# Tuning a minibinder against an Acinetobacter DUF4411 protein

A tyrosine sits on a helix of our target, a DUF4411 family protein from Acinetobacter, with greasy side chains and charged ones for neighbors. Facing it is a helical minibinder of 64 residues. All structures and outcomes here are computed, and none has been checked by experiment.

Target sequence: MNNVKYLFDANIFIDAHNLHYHPCFCDLFWNWLNDGHQANHFFSLDRVKEEIAKPSLNNELAKYVRAGVVPNNFFLDSLSDASLIDSYTDVIKWANNHGDYIQKAKDDFADATKADAFLISVAKVQGFTIITNEVSQPEEKKRIRIPDVAKHFGVPVTRLPNVLKLHSFDNFKFQ

Starting binder: QSIMKLLQKMLKQLAFKNSQLFKEARSLLQENEDNGELSDEVIKKIMRLLFAAEKEEKEARRRQ

The two are predicted to dock like this:
């Protein structure tokens, strides 16, 4: 078992629930998330929870997350101290001034209701690898993507299949 | 694109009328508008005030 701690992006939950590991046929995936958290390896953010499960959302995933599929402390406080606020500030400053992104892309990335910048901020300060389904597109001008920003800040990024290969030994048993 | 415009948009998005912390954030930005550039120190102070105001507002809403 390695020492890597992982920070889960919103799209992992969305895709797992809606496409790949729906609880009706793959409860093992959701148990594995919980086991990884109890082993102190798997976390996400309060801003991710707000994005996928705020009270105004009535979809099946939102209800499933609010029912407590993982404990509440799975979702860390994105802004628990000044160092995290400063880190977030550094992330959005860089993205706002960098590259050939169109203004809408910059505004969307800096929207505080979106978890993307908070994921990079927390991962930088607290030493996480981000898990996301996003793919690097450094030439993209219409959307600022997590892997591209994370690279600048030295934050490792991986995709769910790599994590499953490393940590889902023996039928989704966390290792 | 100017960090000044970003902060102005965040102030609009996070406008909490009765928050003293929000009023302080707005005042600090206004004091620095004529300078053309904001120091990293000032930007971070404004951001700390804004997110503290957000936290205060969320706590107040839970009590209703």
């Amino acid at each position: 078992m390695n020492n890597v701690k992982y920070l889960f992006d919103a799209n992992i939950f969305i895709d797992a629930h809606n496409l790949h590991y729906h609880p009706c046929f793959c409860d093992l995936f959701w148990n594995w998330l919980n086991d990884g958290h109890q082993a102190n390896h798997f976390f996400s953010l309060d801003r991710v929870k707000e994005e996928i499960a705020k009270p105004s959302l009535n979809n099946e995933l939102a209800k499933y997350v609010r029912a407590g599929v993982v404990p509440n402390n799975f979702f860390l406080d994105s802004l628990s101290d000044a160092s995290l606020i400063d880190s977030y500030t550094d992330v959005i400053k860089w993205a706002n001034n960098h590259g050939d992104y169109i203004q809408k892309a910059k505004d969307d990335f800096a929207d505080a209701t979106k978890a993307d910048a908070f994921l990079i901020s927390v991962a930088k300060v607290q030493g996480f690898t981000i898990i996301t389904n996003e793919v690097s597109q450094p030439e993209e001008k219409k959307r600022i993507r997590i892997p591209d920003v994370a690279k600048h800040f030295g934050v490792p990024v991986t995709r769910l299949p790599n994590v499953l290969k490393l940590h889902s030994f023996d039928n989704f048993k966390f290792q | 694109q100017s960090i000044m415009k970003l902060l102005q948009k965040m102030l609009k998005q996070l406008a909490f009328k009765n928050s003293q912390l929000f009023k302080e954030a707005r005042s600090l930005l206004q004091e620095n508008e004529d300078n053309g550039e904001l120091s990293d120190e000032v930007i971070k102070k404004i951001m700390r005030l804004l997110f503290a105001a957000e936290k205060e507002e969320k706590e107040a809403r839970r009590r209703q």

The binder's first and third helices meet the target around that tyrosine, Tyr88. Each variant adds mutations to the running best, initially the starting binder.

## 1. Positions 1, 43 and 54

The binder changes glutamine 1 to serine, isoleucine 43 to glutamine and glutamate 54 to phenylalanine. Gln1 has no steady partner, Ile43 rests against target Lys93, and Glu54 pairs with target Arg47.

These mutations are predicted to weaken binding. Gln43 hydrogen-bonds to Lys93, but Phe54 finds no partner and binder Lys58 loses its salt bridge to target Glu50. The new bond may not cover the losses.

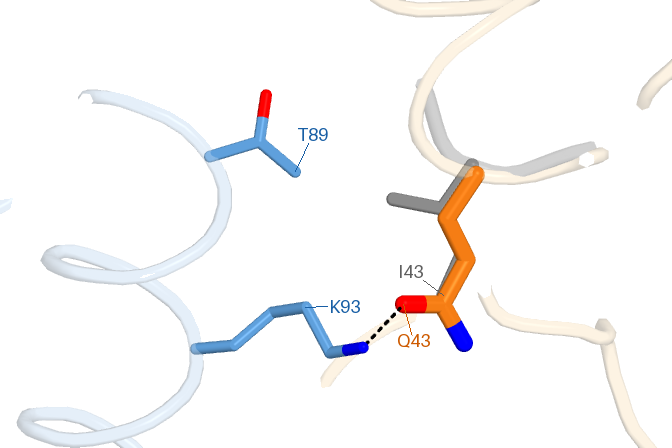
Isoleucine 43 to glutamine near target Thr89 and Lys93, with the old side chain gray, the new one orange and target residues blue. Each close-up shows one of several predicted models, with close polar atoms joined by dashes; the text counts only contacts that most of the models share.

## 2. Positions 43 and 51

Next come isoleucine 43 to alanine, beside target Lys93, and phenylalanine 51 to proline. Phe51 nestles among target Leu79, Ile85, Tyr88 and Phe118.

Predicted affinity falls sharply, and the binder has no reliable placement. Proline plausibly both empties the hydrophobic patch and distorts the third helix.

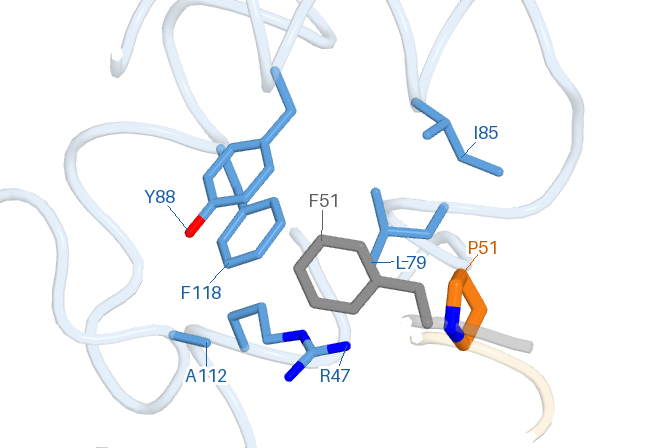
Phenylalanine 51 to proline, with target Leu79, Ile85, Tyr88 and Phe118.

## 3. Positions 1, 51 and 54

This variant takes glutamine 1 to aspartate, phenylalanine 51 to leucine and glutamate 54 to aspartate. The latter two sites face the hydrophobic patch and target Arg47, respectively.

The modelled association is strongly disfavored. Asp54 keeps the salt bridge and Asp1 remains free, while Leu51 holds target Leu79 and Tyr88 but loses Ile85 and Phe118. Leucine may be too small here.

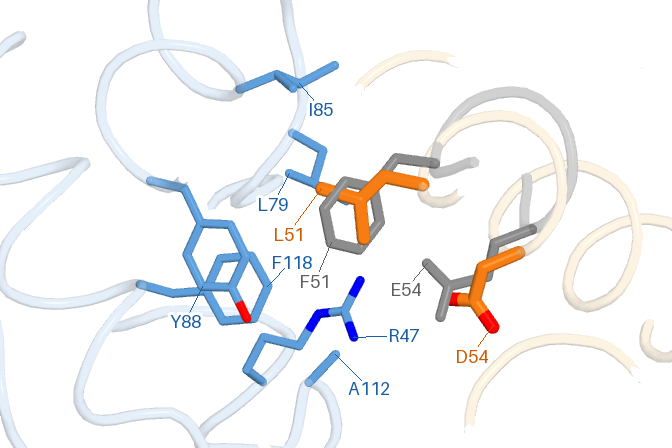
Phenylalanine 51 to leucine and glutamate 54 to aspartate, with target Arg47, Leu79, Ile85 and Tyr88.

## 4. Positions 44, 48 and 54

Here we have lysine 44 to arginine, arginine 48 to methionine and glutamate 54 to lysine. The originals form salt bridges with target Asp90, Asp86 and Arg47, respectively.

The binder is expected to bind much worse. Arg44 turns to target Asp86 and Ala82, leaving Thr89 and Asp90. Met48 keeps only target Ile85, and Lys54 grazes Thr113. Poorer coverage of the aspartates could be responsible.

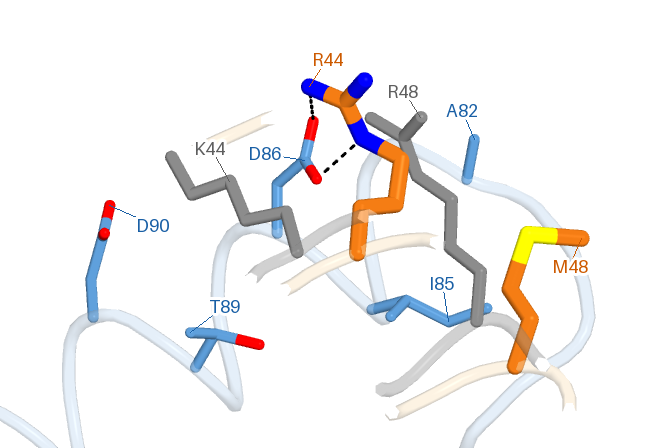
Lysine 44 to arginine and arginine 48 to methionine, with target Ile85, Asp86 and Asp90.

## 5. Positions 44 and 51

The mutations are lysine 44 to histidine and phenylalanine 51 to asparagine. Lys44 lies across target Asp86 and Thr89 to reach Asp90, while Phe51 occupies the hydrophobic patch.

Computed affinity drops steeply. His44 keeps those neighbors and hydrogen-bonds to Asp90, but Asn51 loses target Tyr88 and Phe118, and several salt bridges elsewhere disappear. A small amide on a greasy surface is the likelier problem.

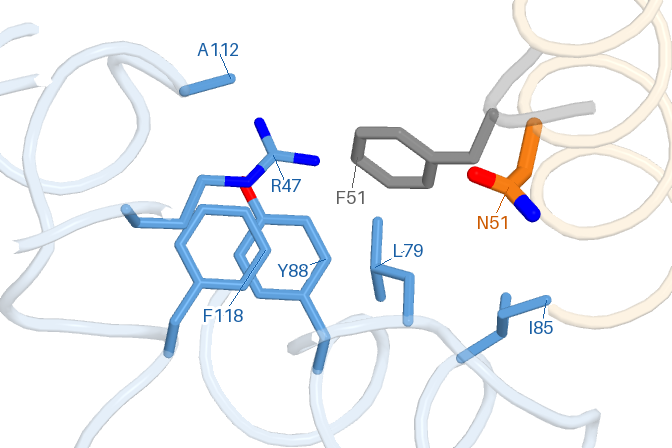
Phenylalanine 51 to asparagine, with target Leu79, Ile85, Tyr88 and Phe118.

## 6. Positions 6, 13 and 43

Now leucine 6 goes to glutamate, glutamine 13 to serine and isoleucine 43 to arginine. Leu6 touches target Ile92 and Ala110, Gln13 skims the area around Ala112, and Ile43 meets Lys93.

Association is predicted to be far less favorable. Glu6 trades Ile92 for target Asn96, Ser13 has no partner, and Arg43 puts positive charge beside Lys93. Repulsion there, and perhaps between Glu6 and target Asp107, may contribute.

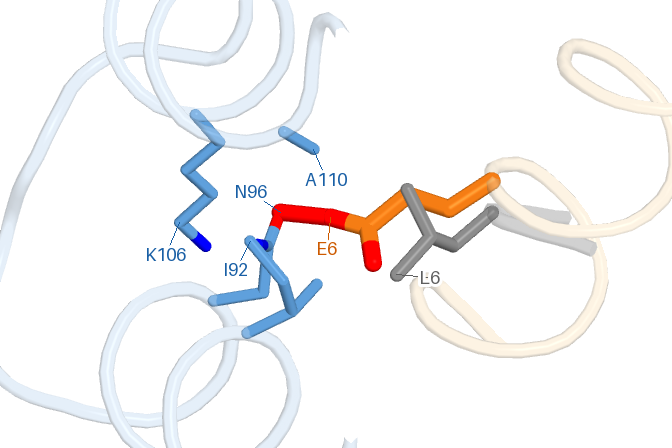
Leucine 6 to glutamate, with target Ile92, Asn96, Lys106 and Ala110.

## 7. Positions 2 and 48

This pair is serine 2 to threonine and arginine 48 to phenylalanine. Ser2 brushes target Asn96, while Arg48 covers Ile85 and pairs with Asp86.

The modelled binder binds worse. Thr2 remains peripheral, and binder Ile3 slips off target Lys93. Phe48 keeps Ile85 but cannot form the salt bridge, suggesting that arginine's charge matters.

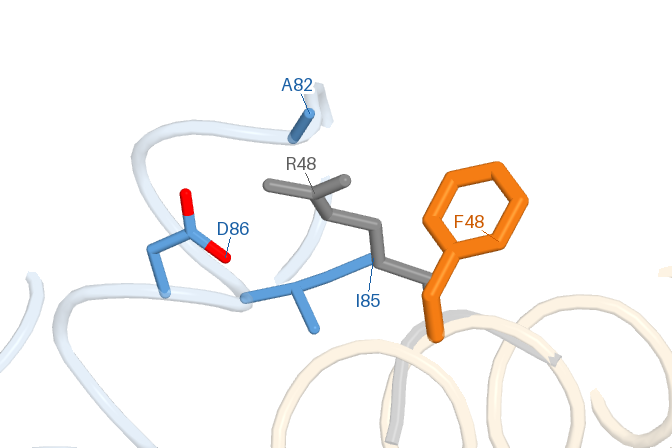
Arginine 48 to phenylalanine, with target Ala82, Ile85 and Asp86.

## 8. Positions 47 and 58

The binder swaps methionine 47 to isoleucine and lysine 58 to arginine. Met47 lies against target Tyr88 and Thr89, and Lys58 pairs with Glu50 near Arg47.

The swaps are predicted to reduce affinity. Ile47 loses the tyrosine, perhaps for lack of reach. Arg58 loses the salt bridge while staying near the target's like-charged Arg47.

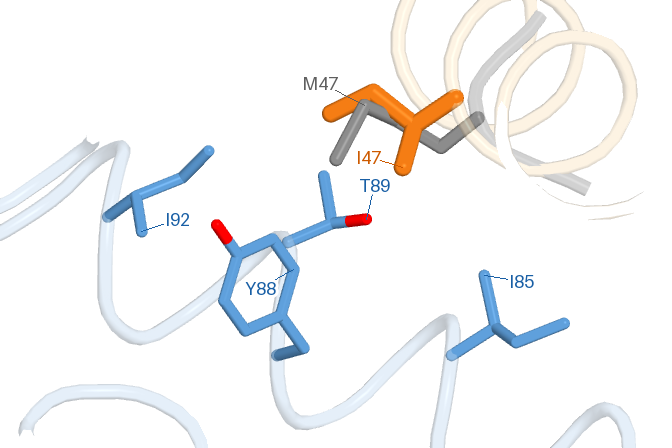
Methionine 47 to isoleucine, with target Ile85, Tyr88, Thr89 and Ile92.

## 9. Positions 9, 47 and 54

We try lysine 9 to glutamate, methionine 47 to tryptophan and glutamate 54 to valine. The old residues contact target Asp107, Tyr88 and Arg47, respectively.

The computed association is heavily disfavored, with no convincing arrangement of the complex. Glu9 might repel Asp107 and tryptophan might crowd Tyr88, but there are no dependable contacts to check.

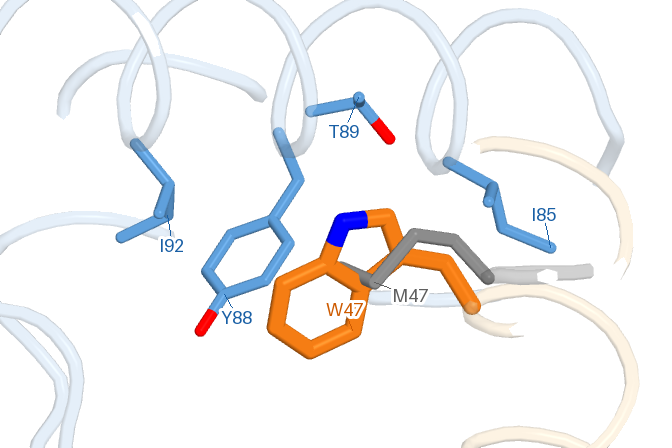
Methionine 47 to tryptophan, with target Tyr88, Thr89 and Ile92.

## 10. Positions 9 and 47

Lysine 9 to glutamate returns, now with methionine 47 to arginine, again opposite target Asp107 and Tyr88.

Predicted binding is much worse, and the placement again uncertain. The shared charge reversal is a suspect, as is putting a charge in methionine's largely nonpolar setting.

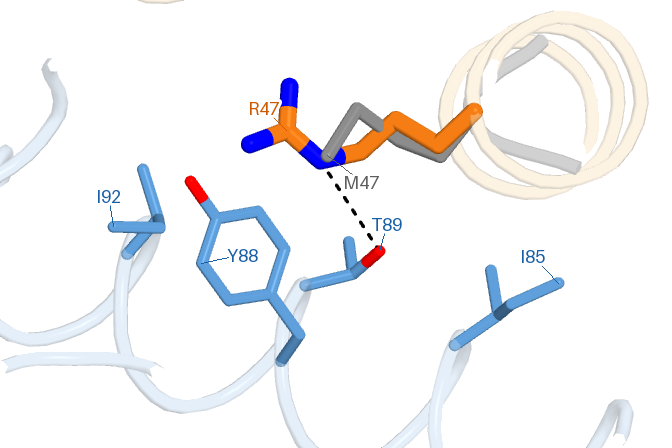
Methionine 47 to arginine, with target Tyr88, Thr89 and Ile92.

## 11. Positions 10 and 44

This variant carries methionine 10 to threonine and lysine 44 to proline. Met10 has no consistent partner, while Lys44 spans target Asp86, Thr89 and Asp90.

Affinity is expected to fall greatly. Thr10 only skims target Ala110 and Ala112. Pro44 loses Asp90, hardly reaches the other neighbors and probably strains the helix.

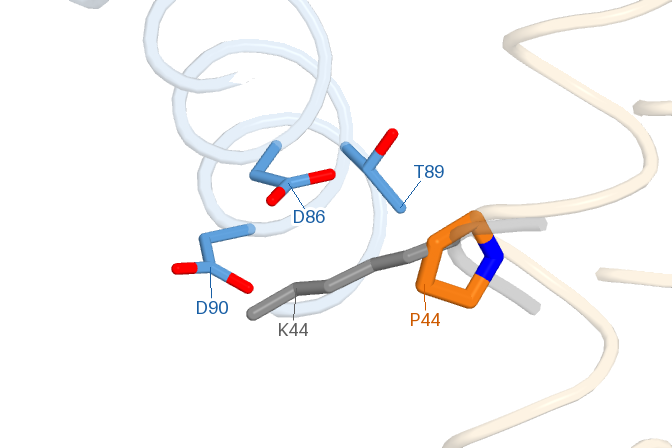
Lysine 44 to proline, with target Asp86, Thr89 and Asp90.

## 12. Positions 3 and 43

The changes are isoleucine 3 to phenylalanine and isoleucine 43 to serine. Both isoleucines lean on target Lys93.

The modelled association is favored, and this variant becomes the running best. Phe3 spreads across target Thr89, Ile92 and Lys93, while Ser43 makes only light contact. Binder Met10 now reaches Ile92, and the backbone of binder Gln1 bonds to target Gln103. The small serine may make room for the ring, though neither mutation is tested alone.

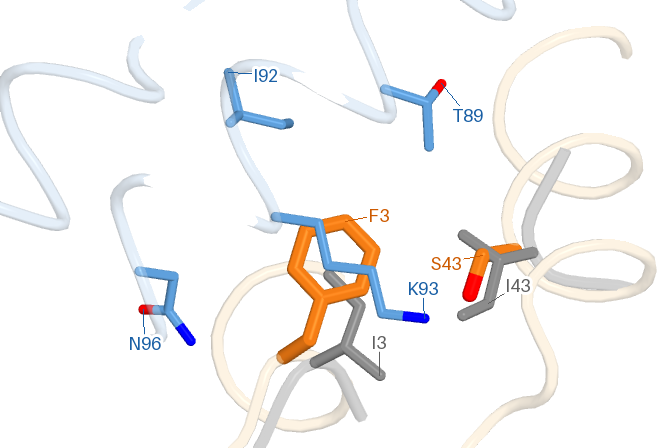
Isoleucine 3 to phenylalanine and isoleucine 43 to serine, with target Thr89, Ile92 and Lys93.

## 13. Positions 1, 3 and 58

Next are glutamine 1 to asparagine, phenylalanine 3 to histidine and lysine 58 to glutamate. Gln1's backbone bonds to target Asn96 and Gln103, Phe3 covers Thr89, Ile92 and Lys93, and Lys58 pairs with Glu50.

The trio is predicted to make binding far worse. Asn1 and Glu58 have no steady partners, and His3 keeps only Lys93. Its smaller, polar ring may suit this surface poorly.

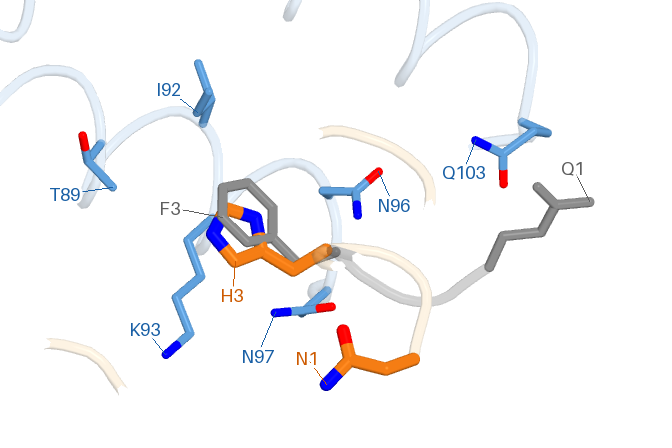
Phenylalanine 3 to histidine and glutamine 1 to asparagine, with target Ile92, Lys93, Asn96 and Gln103.

## 14. Positions 3, 38 and 40

Here phenylalanine 3 goes to lysine, leucine 38 to tryptophan and aspartate 40 to glutamate. All adjoin target Lys93, Leu38 loosely and Asp40 through a salt bridge.

Computed affinity is greatly reduced. Lys3 loses target Thr89 and Ile92, and Trp38 finds no partner. Glu40 keeps the bridge but approaches the target's like-charged Asp90. Losing the ring again seems costly.

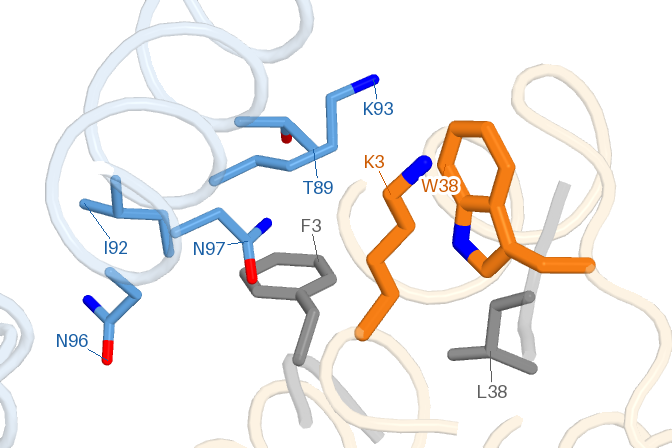
Phenylalanine 3 to lysine and leucine 38 to tryptophan, with target Thr89, Ile92 and Lys93.

## 15. Positions 6, 44 and 54

This variant combines leucine 6 to arginine, lysine 44 to histidine and glutamate 54 to lysine. Leu6 touches target Asn96 and Ala110, while Lys44 and Glu54 pair with Asp90 and Arg47.

Association is predicted to be favored, making this the running best. Arg6 keeps Ala110, hydrogen-bonds to Asn96 and forms a salt bridge with target Asp107. His44 bonds to Asp90, Lys54 grazes target Ala112, and binder Ser43 now bonds to Lys93.

Arg6 is an appealing explanation, though it is not isolated. His44 and Lys54 each appeared in a much poorer variant, which shows how companion mutations can obscure a residue's effect.

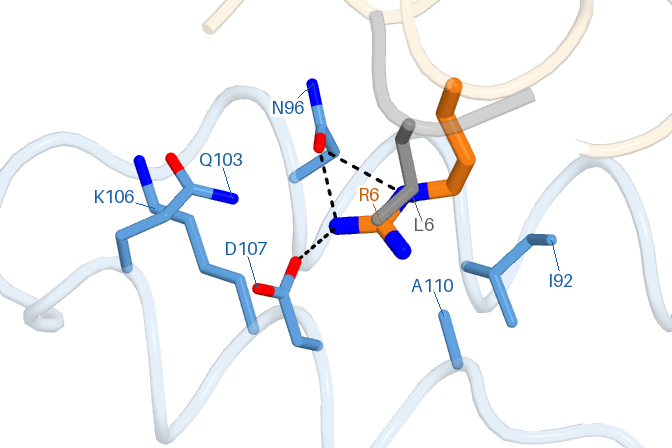
Leucine 6 to arginine, with target Asn96, Asp107 and Ala110.

## 16. Positions 37, 43 and 51

We take glutamate 37 to aspartate, serine 43 to tyrosine and phenylalanine 51 to glutamate. Glu37 brushes target Asn97, Ser43 bonds to Lys93, and Phe51 sits against Leu79, Ile85, Tyr88 and Ala112.

The binder is expected to bind far worse and finds no trustworthy placement. Burying glutamate among hydrophobic residues is probably expensive, and Tyr43 may crowd binder Phe3.

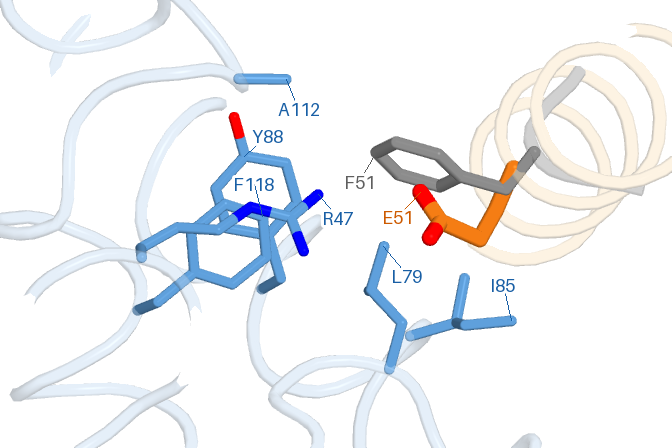
Phenylalanine 51 to glutamate, laid onto the earlier design's pose, with target Leu79, Ile85 and Tyr88.

## 17. Positions 39, 43 and 44

The mutations are serine 39 to tryptophan, serine 43 to glutamate and histidine 44 to lysine. Ser39 skims target Lys93, Ser43 bonds to it, and His44 bonds to Asp90.

Predicted affinity drops sharply. Glu43 and Lys44 form salt bridges with Lys93 and Asp90, but Trp39 has no partner. The backbones of binder Gln1 and Leu38 lose bonds to target Gln103 and Lys93, respectively. These contacts do not readily explain so large a drop.

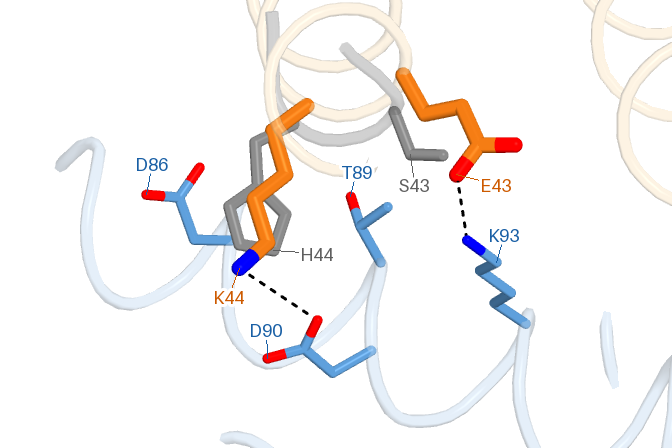
Histidine 44 to lysine and serine 43 to glutamate, with target Asp90 and Lys93.

## What this target wants

The best design is variant 15, carrying Phe3, Arg6, Ser43, His44 and Lys54. Its interface is confidently modelled, and it is predicted to bind far better than the start.

Final binder: QSFMKRLQKMLKQLAFKNSQLFKEARSLLQENEDNGELSDEVSHKIMRLLFAAKKEEKEARRRQ

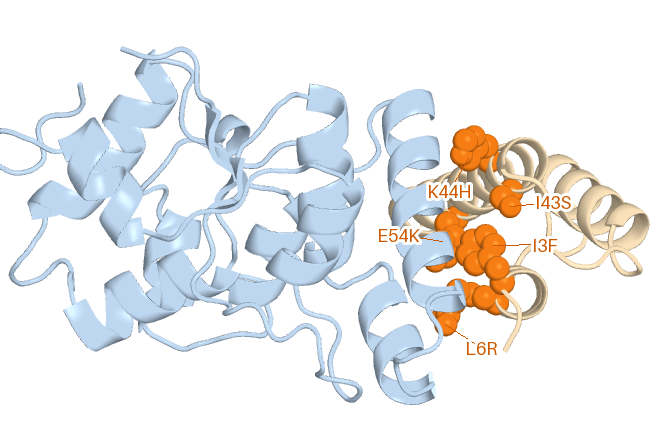
The final complex, with the target pale blue, the binder pale orange and side chains that differ from the start as orange spheres.

The predictions favor a hydrophobic center on the binder: Phe51 against target Leu79, Ile85 and Tyr88, flexible Met47 against Tyr88 and Thr89, and Phe3 across Thr89, Ile92 and Lys93.

Around it, they favor polar partners. Binder Arg6 meets target Asn96 and Asp107, Arg48 meets Asp86, and His44 meets Asp90. Binder Asp40 and a small Ser43 attend to target Lys93, while the salt bridge from position 54 appears dispensable.

Since mutations always came in groups, the warnings are inferences. The predictions argue against smaller or polar replacements for either phenylalanine, proline in the third helix, acidic residues near target Asp107, and bulky or charged residues at binder position 43.